# Editing a minibinder against a bacterial DUF559 protein

The target was a bacterial DUF559 domain-containing protein.

Target sequence: MLETARGLRRKMTSQERKLWYAFLKDYPVKIYKQRIIESFVVDFYCASAHLIIEVDGLIHLQNAAQDRDEARSRRLQAYDLEVLRFTNAEIETQFSDVCSKIDRVIRERRAVFDEEARGDVE

Starting binder sequence: GKEALEKFEKRMEIRFAKQNVELLEELLKFQEKLYEKLEEEGEEAEEGLVKEYEKYKAKYDKRKAKLLKKQAKEFKKSKKKFLASQ

Folding the sequences together gives this model.
């Protein structure tokens, strides 16, 4: 109840808003913002790339105890998820590099899942 | 060989992960509708929307449990066939 309510009402930081409105919102592949995955609120999620994008992930991941971080990792492993983390400073001072890295990682990971769907052993 | 088994296991893992993400995406789309309702109706609607989410989530969890159980069976069967073919 309280965890769900907190997840539903979570507001983006200024750095998260910058990344969303300047890049992710109009990215050619669907990006979800502020989603609850396995009882954890994630900043951004690209389903086709199996990719979580976290800004200043120190707060969101460190608030889980080490035990809860390991449990989160096990629950997320079933989705074959990668977590790509950026600091607020990177968003503020290296934004172009952040966007380029996100684009590259999305393209690379989508290729992996597309190849497996085709049974590329042939 | 060890390399062939690892490749087999990775291939199965990716297949299952895709199925799991497809199911997860249904939940994420439902969450999107709840965020829209909360924004439209305001904070007074929150308790009702939380209850609506928990009901949907319970159904999702049952579907996920069934999917994972099916995957475990499929993995066991496929691994046995793979090892027998070595």
């Amino acid at each position: 109840m309280l965890e769900t309510a907190r997840g539903l009402r979570r507001k983006m930081t200024s750095q998260e808003r910058k990344l969303w409105y300047a890049f992710l919102k109009d990215y050619p592949v669907k990006i979800y913002k502020q989603r609850i995955i396995e009882s954890f609120v994630v900043d951004f999620y690209c389903a086709s790339a199996h990719l979580i994008i976290e800004v200043d992930g120190l707060i969101h991941l460190q608030n889980a105890a080490q035990d809860r971080d390991e449990a989160r990792s096990r629950r997320l492993q079933a989705y074959d998820l990668e977590v790509l983390r950026f600091t607020n400073a990177e968003i503020e001072t290296q934004f172009s590099d952040v966007c380029s890295k996100i684009d590259r990682v999305i393209r690379e990971r989508r290729a992996v899942f597309d190849e497996e769907a085709r049974g590329d052993v042939e | 060989g060890k390399e062939a088994l690892e490749k087999f296991e990775k291939r199965m893992e990716i297949r299952f992960a895709k199925q799991n993400v497809e199911l997860l995406e249904e939940l994420l789309k439902f969450q999107e509708k709840l965020y829209e309702k909360l924004e439209e109706e305001g904070e007074e609607a929150e308790e009702g929307l939380v209850k609506e989410y928990e009901k949907y989530k319970a159904k999702y969890d049952k579907r996920k449990a069934k999917l994972l159980k099916k995957q475990a069976k499929e993995f066991k069967k496929s691994k046995k066939k793979f090892l027998a073919s070595q």

Every structure and outcome here came from computational prediction, not from measurement in an assay.

## Along the binder's first helix

Let's begin with R11K+I14R+A17S+Y53F. The bottom line was poorer predicted binding than the starting design. Binder position 11 lost its salt bridge to target Glu116, while the new Arg14 formed one. Ser17 kept alanine's contacts, and Phe53 added target Ile36. With four edits together, none could be singled out, and all were dropped.

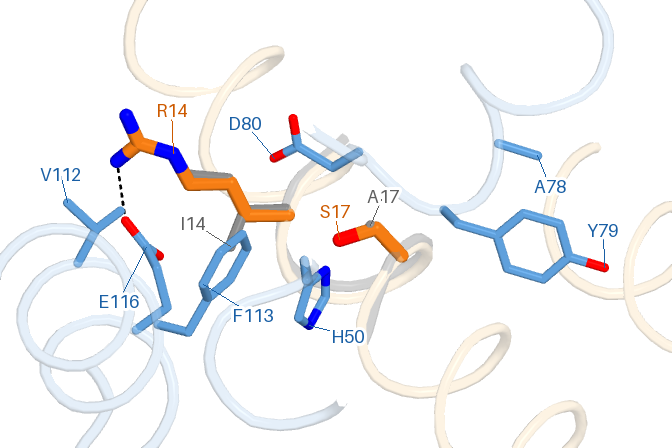
I14R and A17S near target Tyr79, Asp80, Phe113 and Glu116, with old side chains gray, new ones orange and target residues blue. Only one of the repeated predictions is pictured each time, with dashes for its possible hydrogen bonds; the description keeps to bonds found in a majority of the models.

Next, the sequence containing E32I was predicted to bind far more loosely than the start. The binder's Glu32 had formed salt bridges with target Lys30 and Arg35. Isoleucine rested against target Tyr32 and Arg35 but offered no negative charge, which probably explained the loss.

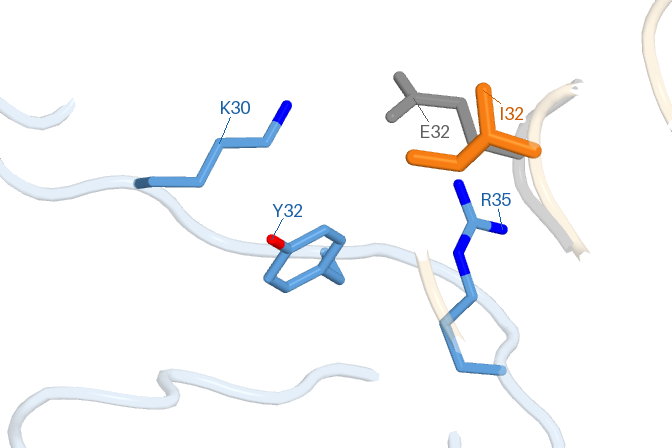
E32I beside target Lys30, Tyr32 and Arg35.

After A17W+K64N, the binder showed a large loss in predicted affinity. Trp17 left alanine's partners, target Tyr79 and Asp80, for His50 and Phe113. The pose shifted, and binder Ile14 and Lys18 lost contacts with target Phe113. Asn64 also gave up a salt bridge to target Glu38. The bulky indole may have displaced the helix, though this step did not isolate it.

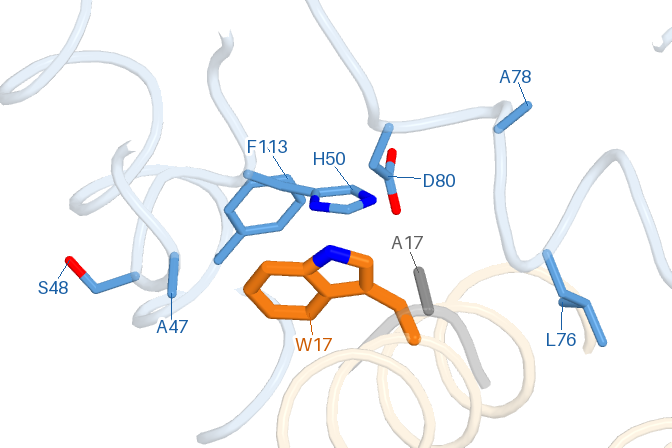
A17W among target His50, Asp80 and Phe113.

As far as predicted binding went, L38V was neutral. The shorter valine no longer reached target Leu8, and binder Arg11 stopped leaning on target Glu116. Apparently neither contact was essential, but without a gain, leucine stayed.

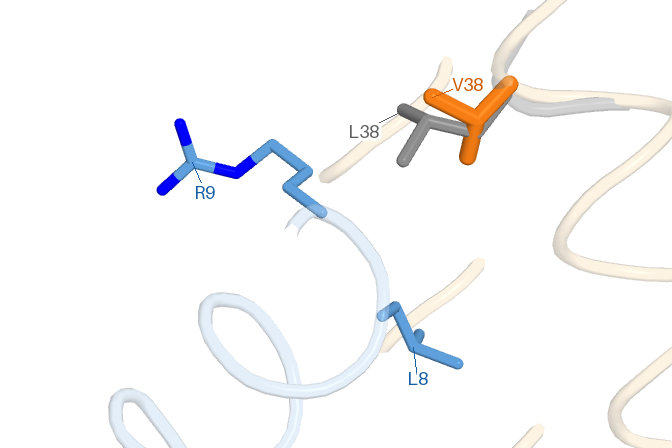
L38V near target Leu8 and Arg9.

The next step tried R11N+N20K+V21I+E54R, and modelled binding dropped sharply. The binder could not be placed reliably, so there were no new contacts to read. In the starting design, Asn20 had hydrogen-bonded to the backbone of target Ala78, and Val21 had nestled among target Ala47, His50 and Tyr79. Binder Arg11 and Glu54 had engaged target Glu116 and Thr4, respectively. Disturbing any of these could have mattered.

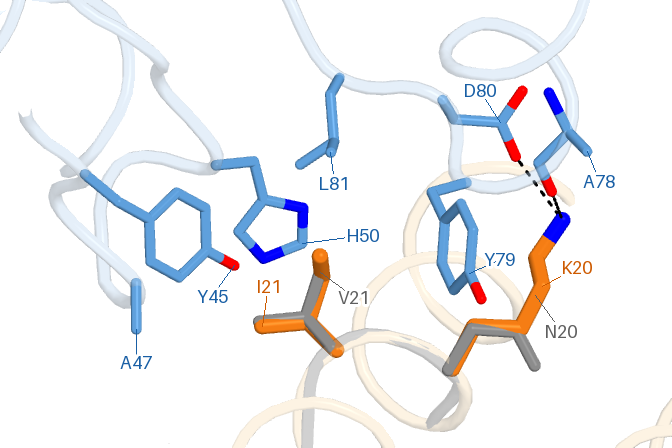
V21I and N20K near target Ala47, His50, Ala78 and Tyr79.

The bottom line on E25R+K64D was weaker predicted binding. Binder Arg25 still touched target Ala47 but lost glutamate's hydrogen bond to target Tyr32. Asp64 paired with target Arg75, yet placed a negative charge near target Glu38. Either the missing bond or the repulsion could have contributed.

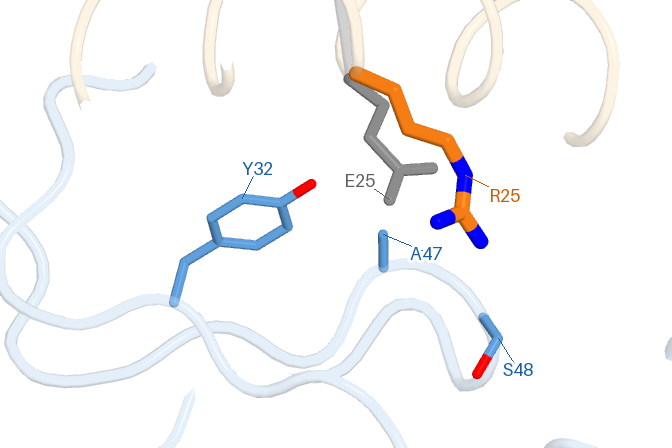
E25R beside target Tyr32, Ala47 and Ser48.

The sequence containing I14R alone was predicted to bind about as tightly as the start, and was not kept. Arginine lay against target Val112 and Phe113, this time without a salt bridge. Its long carbon stem may have stood in for isoleucine, and this edit by itself did not reproduce the first step's loss.

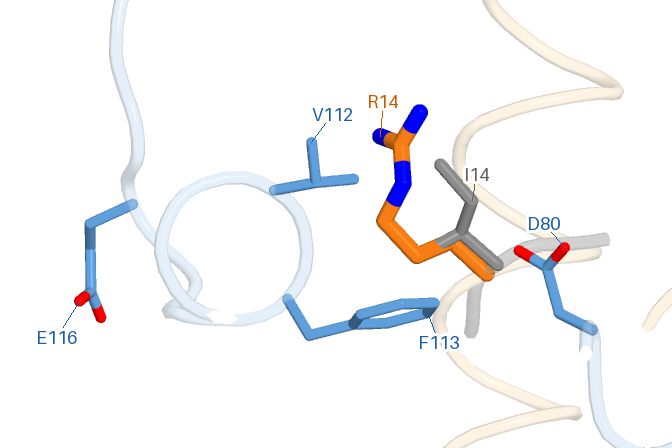
I14R near target Val112, Phe113 and Glu116.

After A17K, predicted affinity fell far below that of the start, still the best design so far. Lys17 touched target Asp80 without forming a salt bridge, and binder Lys18 lost its hydrogen bond to the backbone of target Phe113. That bond had also vanished in the tryptophan variant, suggesting that position 17 had little room for a large side chain.

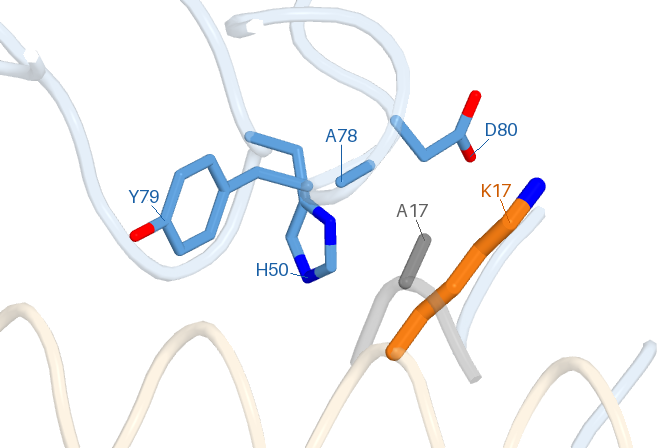
A17K among target His50, Ala78, Tyr79 and Asp80.

## Around target Tyr79, Tyr45 and Arg35

For predicted binding, K64M was beneficial. Binder position 64 traded its salt bridge with target Glu38 for packing against target Arg75 and Tyr79, while binder Lys57 took over the bridge. Methionine plausibly suited the tyrosine ring and the arginine's carbon stem. Although binder Ala17 lost its target contacts, this became the best design so far.

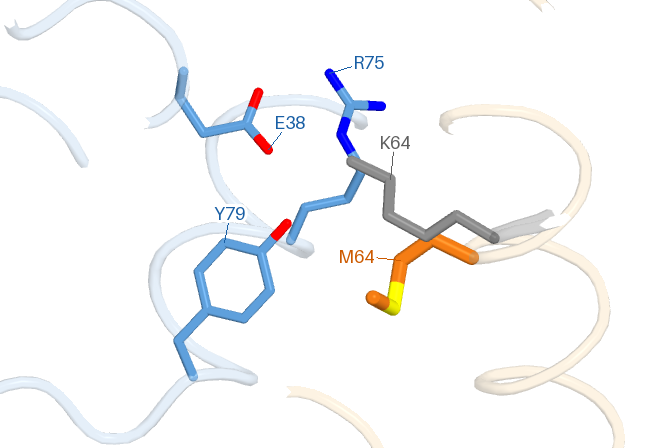
K64M beside target Glu38, Arg75 and Tyr79.

On that background came L24F+L28F, and modelled binding dropped. Both rings kept the leucines' partners, including target Tyr45, and Phe28 added target Ile37. However, binder Asn20 lost its packing against target Tyr79. Perhaps the extra bulk nudged the helix out of place; both leucines stayed.

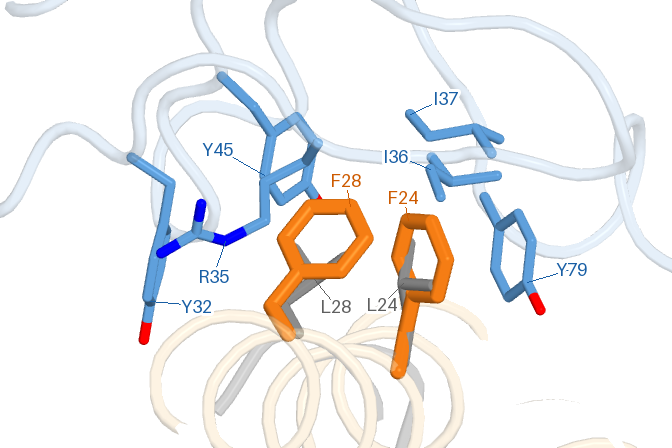
L28F and L24F among target Tyr32, Arg35, Ile37, Tyr45 and Tyr79.

For L24M+E25M+Q31W+E32Y, the bottom line was much poorer predicted binding. No dependable arrangement of the complex emerged, leaving the cause uncertain. The edits had replaced binder Leu24 and three polar partners: Glu25 for target Tyr32, Gln31 for the backbone of target Ile36, and Glu32 for target Arg35. Removing that last charge echoed E32I.

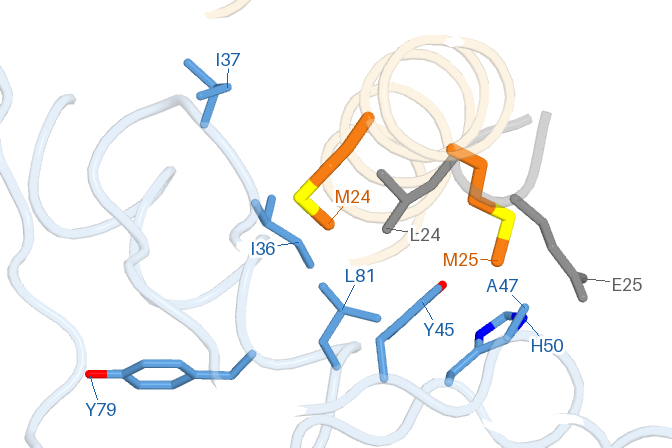
L24M and E25M near target Ile37, Tyr45, Ala47 and Tyr79.

## The helices near the target's two ends

The sequence containing I14L+E46L was predicted to bind more tightly than the K64M design. Leu14 kept isoleucine's partners, target Val112, Phe113 and Glu116. Binder position 46 exchanged a salt bridge with target Arg9 for nonpolar contact with target Ala5 and Leu8. Covering that hydrophobic patch was a plausible source of the gain, but neither edit was tested alone. Both were carried forward.

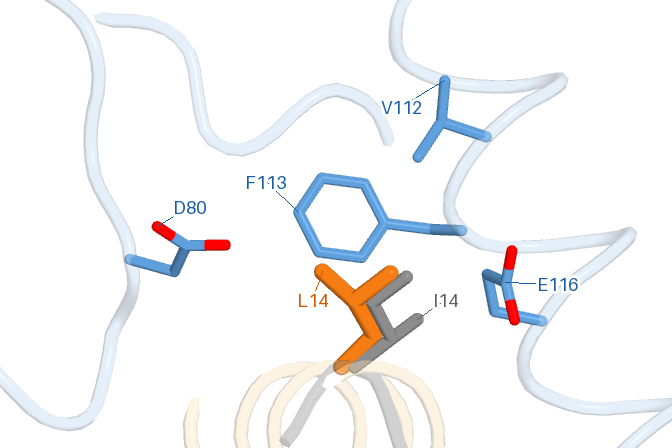
I14L near target Val112, Phe113 and Glu116.

## The target strand from Arg35 to Ile37

After Q31R+E32D+L34I+L68M, the binder showed a large predicted loss relative to the best design so far. Arg31 kept the hydrogen bond to the backbone of target Ile36 but brought positive charge close to target Arg35. Binder Leu28 lost its backbone hydrogen bond to that arginine, although Asp32 preserved the salt bridge. Ile34 settled against target Leu8, and Met68 only grazed target Ala78. Repulsion was a reasonable suspect, though unproven.

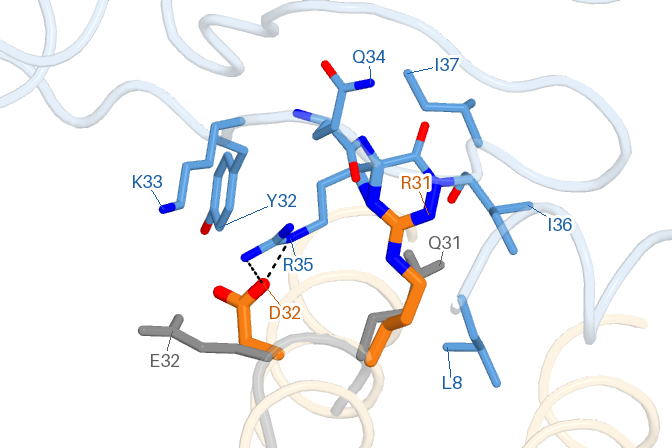
Q31R and E32D beside target Tyr32, Arg35 and Ile36.

As for E25G+L28V+K29E+M64L, the predicted effect was beneficial. Gly25 let go of target Tyr32, but binder Glu29, one helical turn along, supplied the hydrogen bond instead. Val28 and Leu64 kept their predecessors' contacts, while binder Tyr53 and Leu68 gained packing against target Ile36 and Ala78, respectively. The credit belonged to the set, and all four edits entered the best design so far.

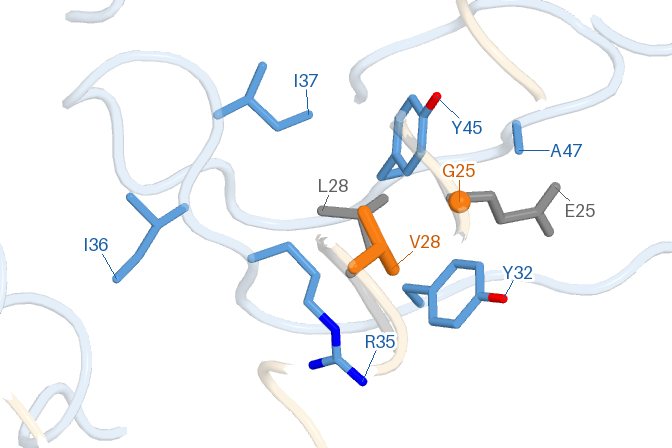
L28V and E25G among target Tyr32, Arg35, Tyr45 and Ala47.

The following step tried V28Y, and computed binding fell steeply. Tyrosine reached target Ile37, but the backbone hydrogen bond to target Arg35 disappeared. Farther away, binder Asp61 lost its salt bridge to target Arg75. Together with the earlier phenylalanine variant, this suggested that position 28 was too cramped for an aromatic ring. Valine stayed.

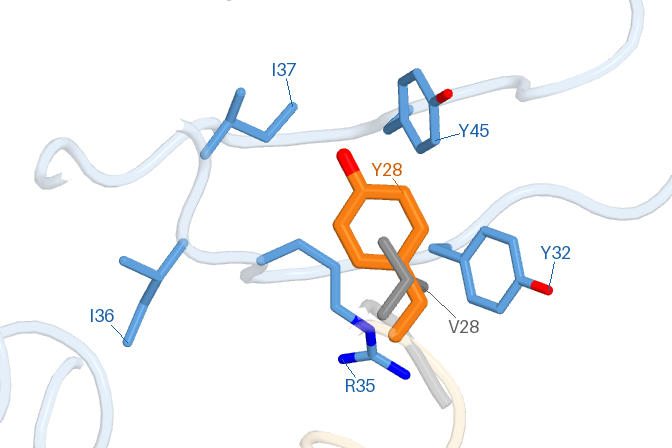
V28Y among target Tyr32, Arg35, Ile37 and Tyr45.

## The patches at target Phe113, Thr4 and Arg75

The bottom line on L14M was essentially unchanged predicted binding. Methionine kept contact with target Val112 and Phe113 and added Glu116, to no clear benefit. Binder position 14 seemed to accept several side chains with enough hydrocarbon to cover this patch, and leucine remained.

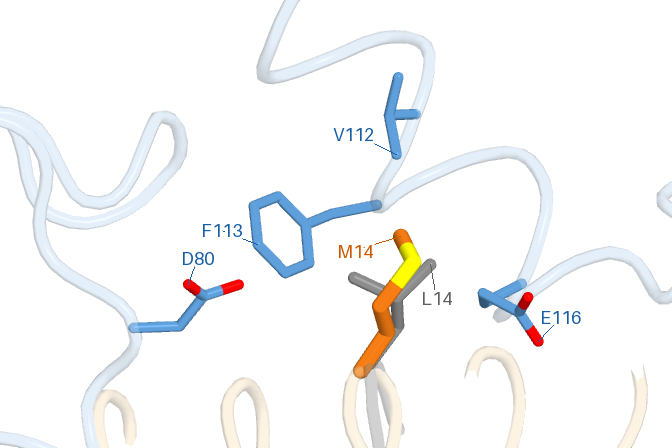
L14M near target Val112, Phe113 and Glu116.

The sequence containing E54D bound with about the same predicted tightness. The shorter aspartate kept the hydrogen bond to target Thr4 and lost contact with target Met1, which apparently mattered little. The edit was not retained.

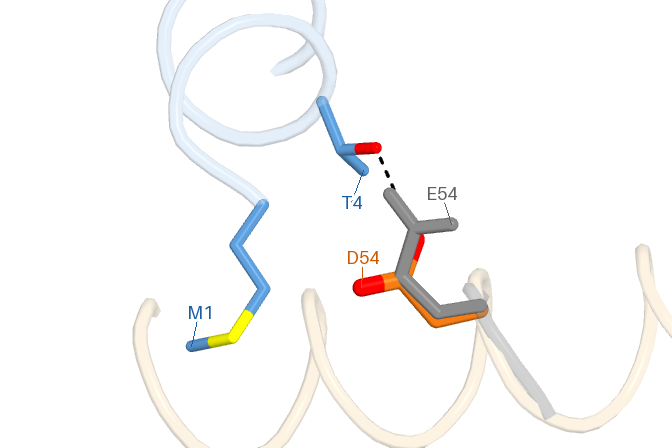
E54D beside target Met1 and Thr4.

After E54Q+L64F, predicted affinity was roughly level with the best design so far. Gln54 touched target Met1 but lost the hydrogen bond to target Thr4. Phe64 still lay against target Arg75 and Tyr79, while binder Leu68 slipped off target Ala78. Both positions seemed tolerant of these edits, although opposing effects could have cancelled. Neither was kept.

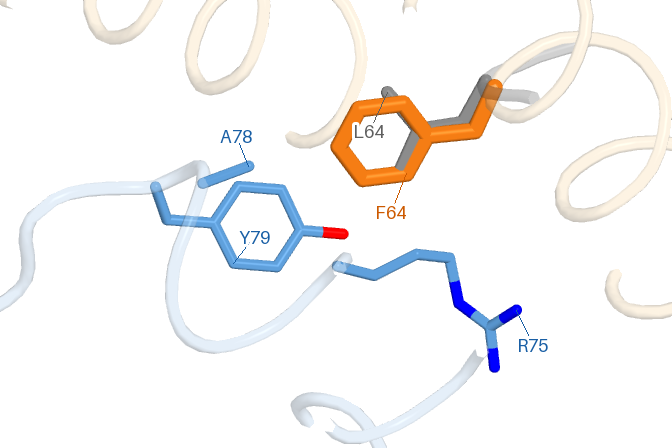
L64F beside target Arg75, Ala78 and Tyr79.

## The whole interface

The best design overall carried I14L+E25G+L28V+K29E+E46L+K64L, with position 64 having passed through methionine. It was predicted to bind far better than the start, and its interface was modelled with confidence.

Final binder sequence: GKEALEKFEKRMELRFAKQNVELLGELVEFQEKLYEKLEEEGEEALEGLVKEYEKYKAKYDKRLAKLLKKQAKEFKKSKKKFLASQ

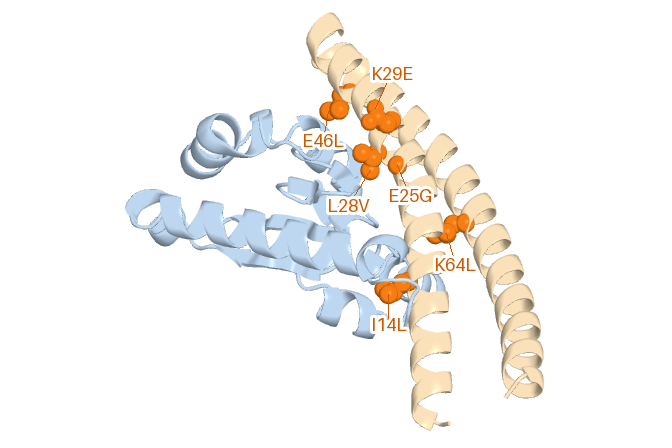
The final complex, with the target pale blue, the binder pale orange and side chains that differ from the start as orange spheres.

So what did this target want from a binder? On the binder's first helix, the predictions favored modest aliphatic side chains at 21, 24 and 28, against the target surface around Ile37, Tyr45 and Tyr79. They also favored an acid at binder position 32, facing target Arg35. Every improved design kept a glutamate, at 25 or 29, bonded to target Tyr32. Each also kept binder Asn20, Gln31 and Tyr35, which hydrogen-bonded to the target's backbone.

On the second helix, the clearest preference was for a hydrophobic residue at 64, against target Arg75 and Tyr79. Leucine at 46, over target Ala5 and Leu8, was favored as part of a pair of edits. Binder positions 14, 38 and 54 tolerated the single edits tried there.

The predictions argued against large side chains at binder position 17, aromatic rings at 28 and removing the charge at 32. More tentatively, they disfavored placing like charges beside target Arg35 or Glu38. What they favored was compact nonpolar packing that left the polar contacts along the target's strand intact.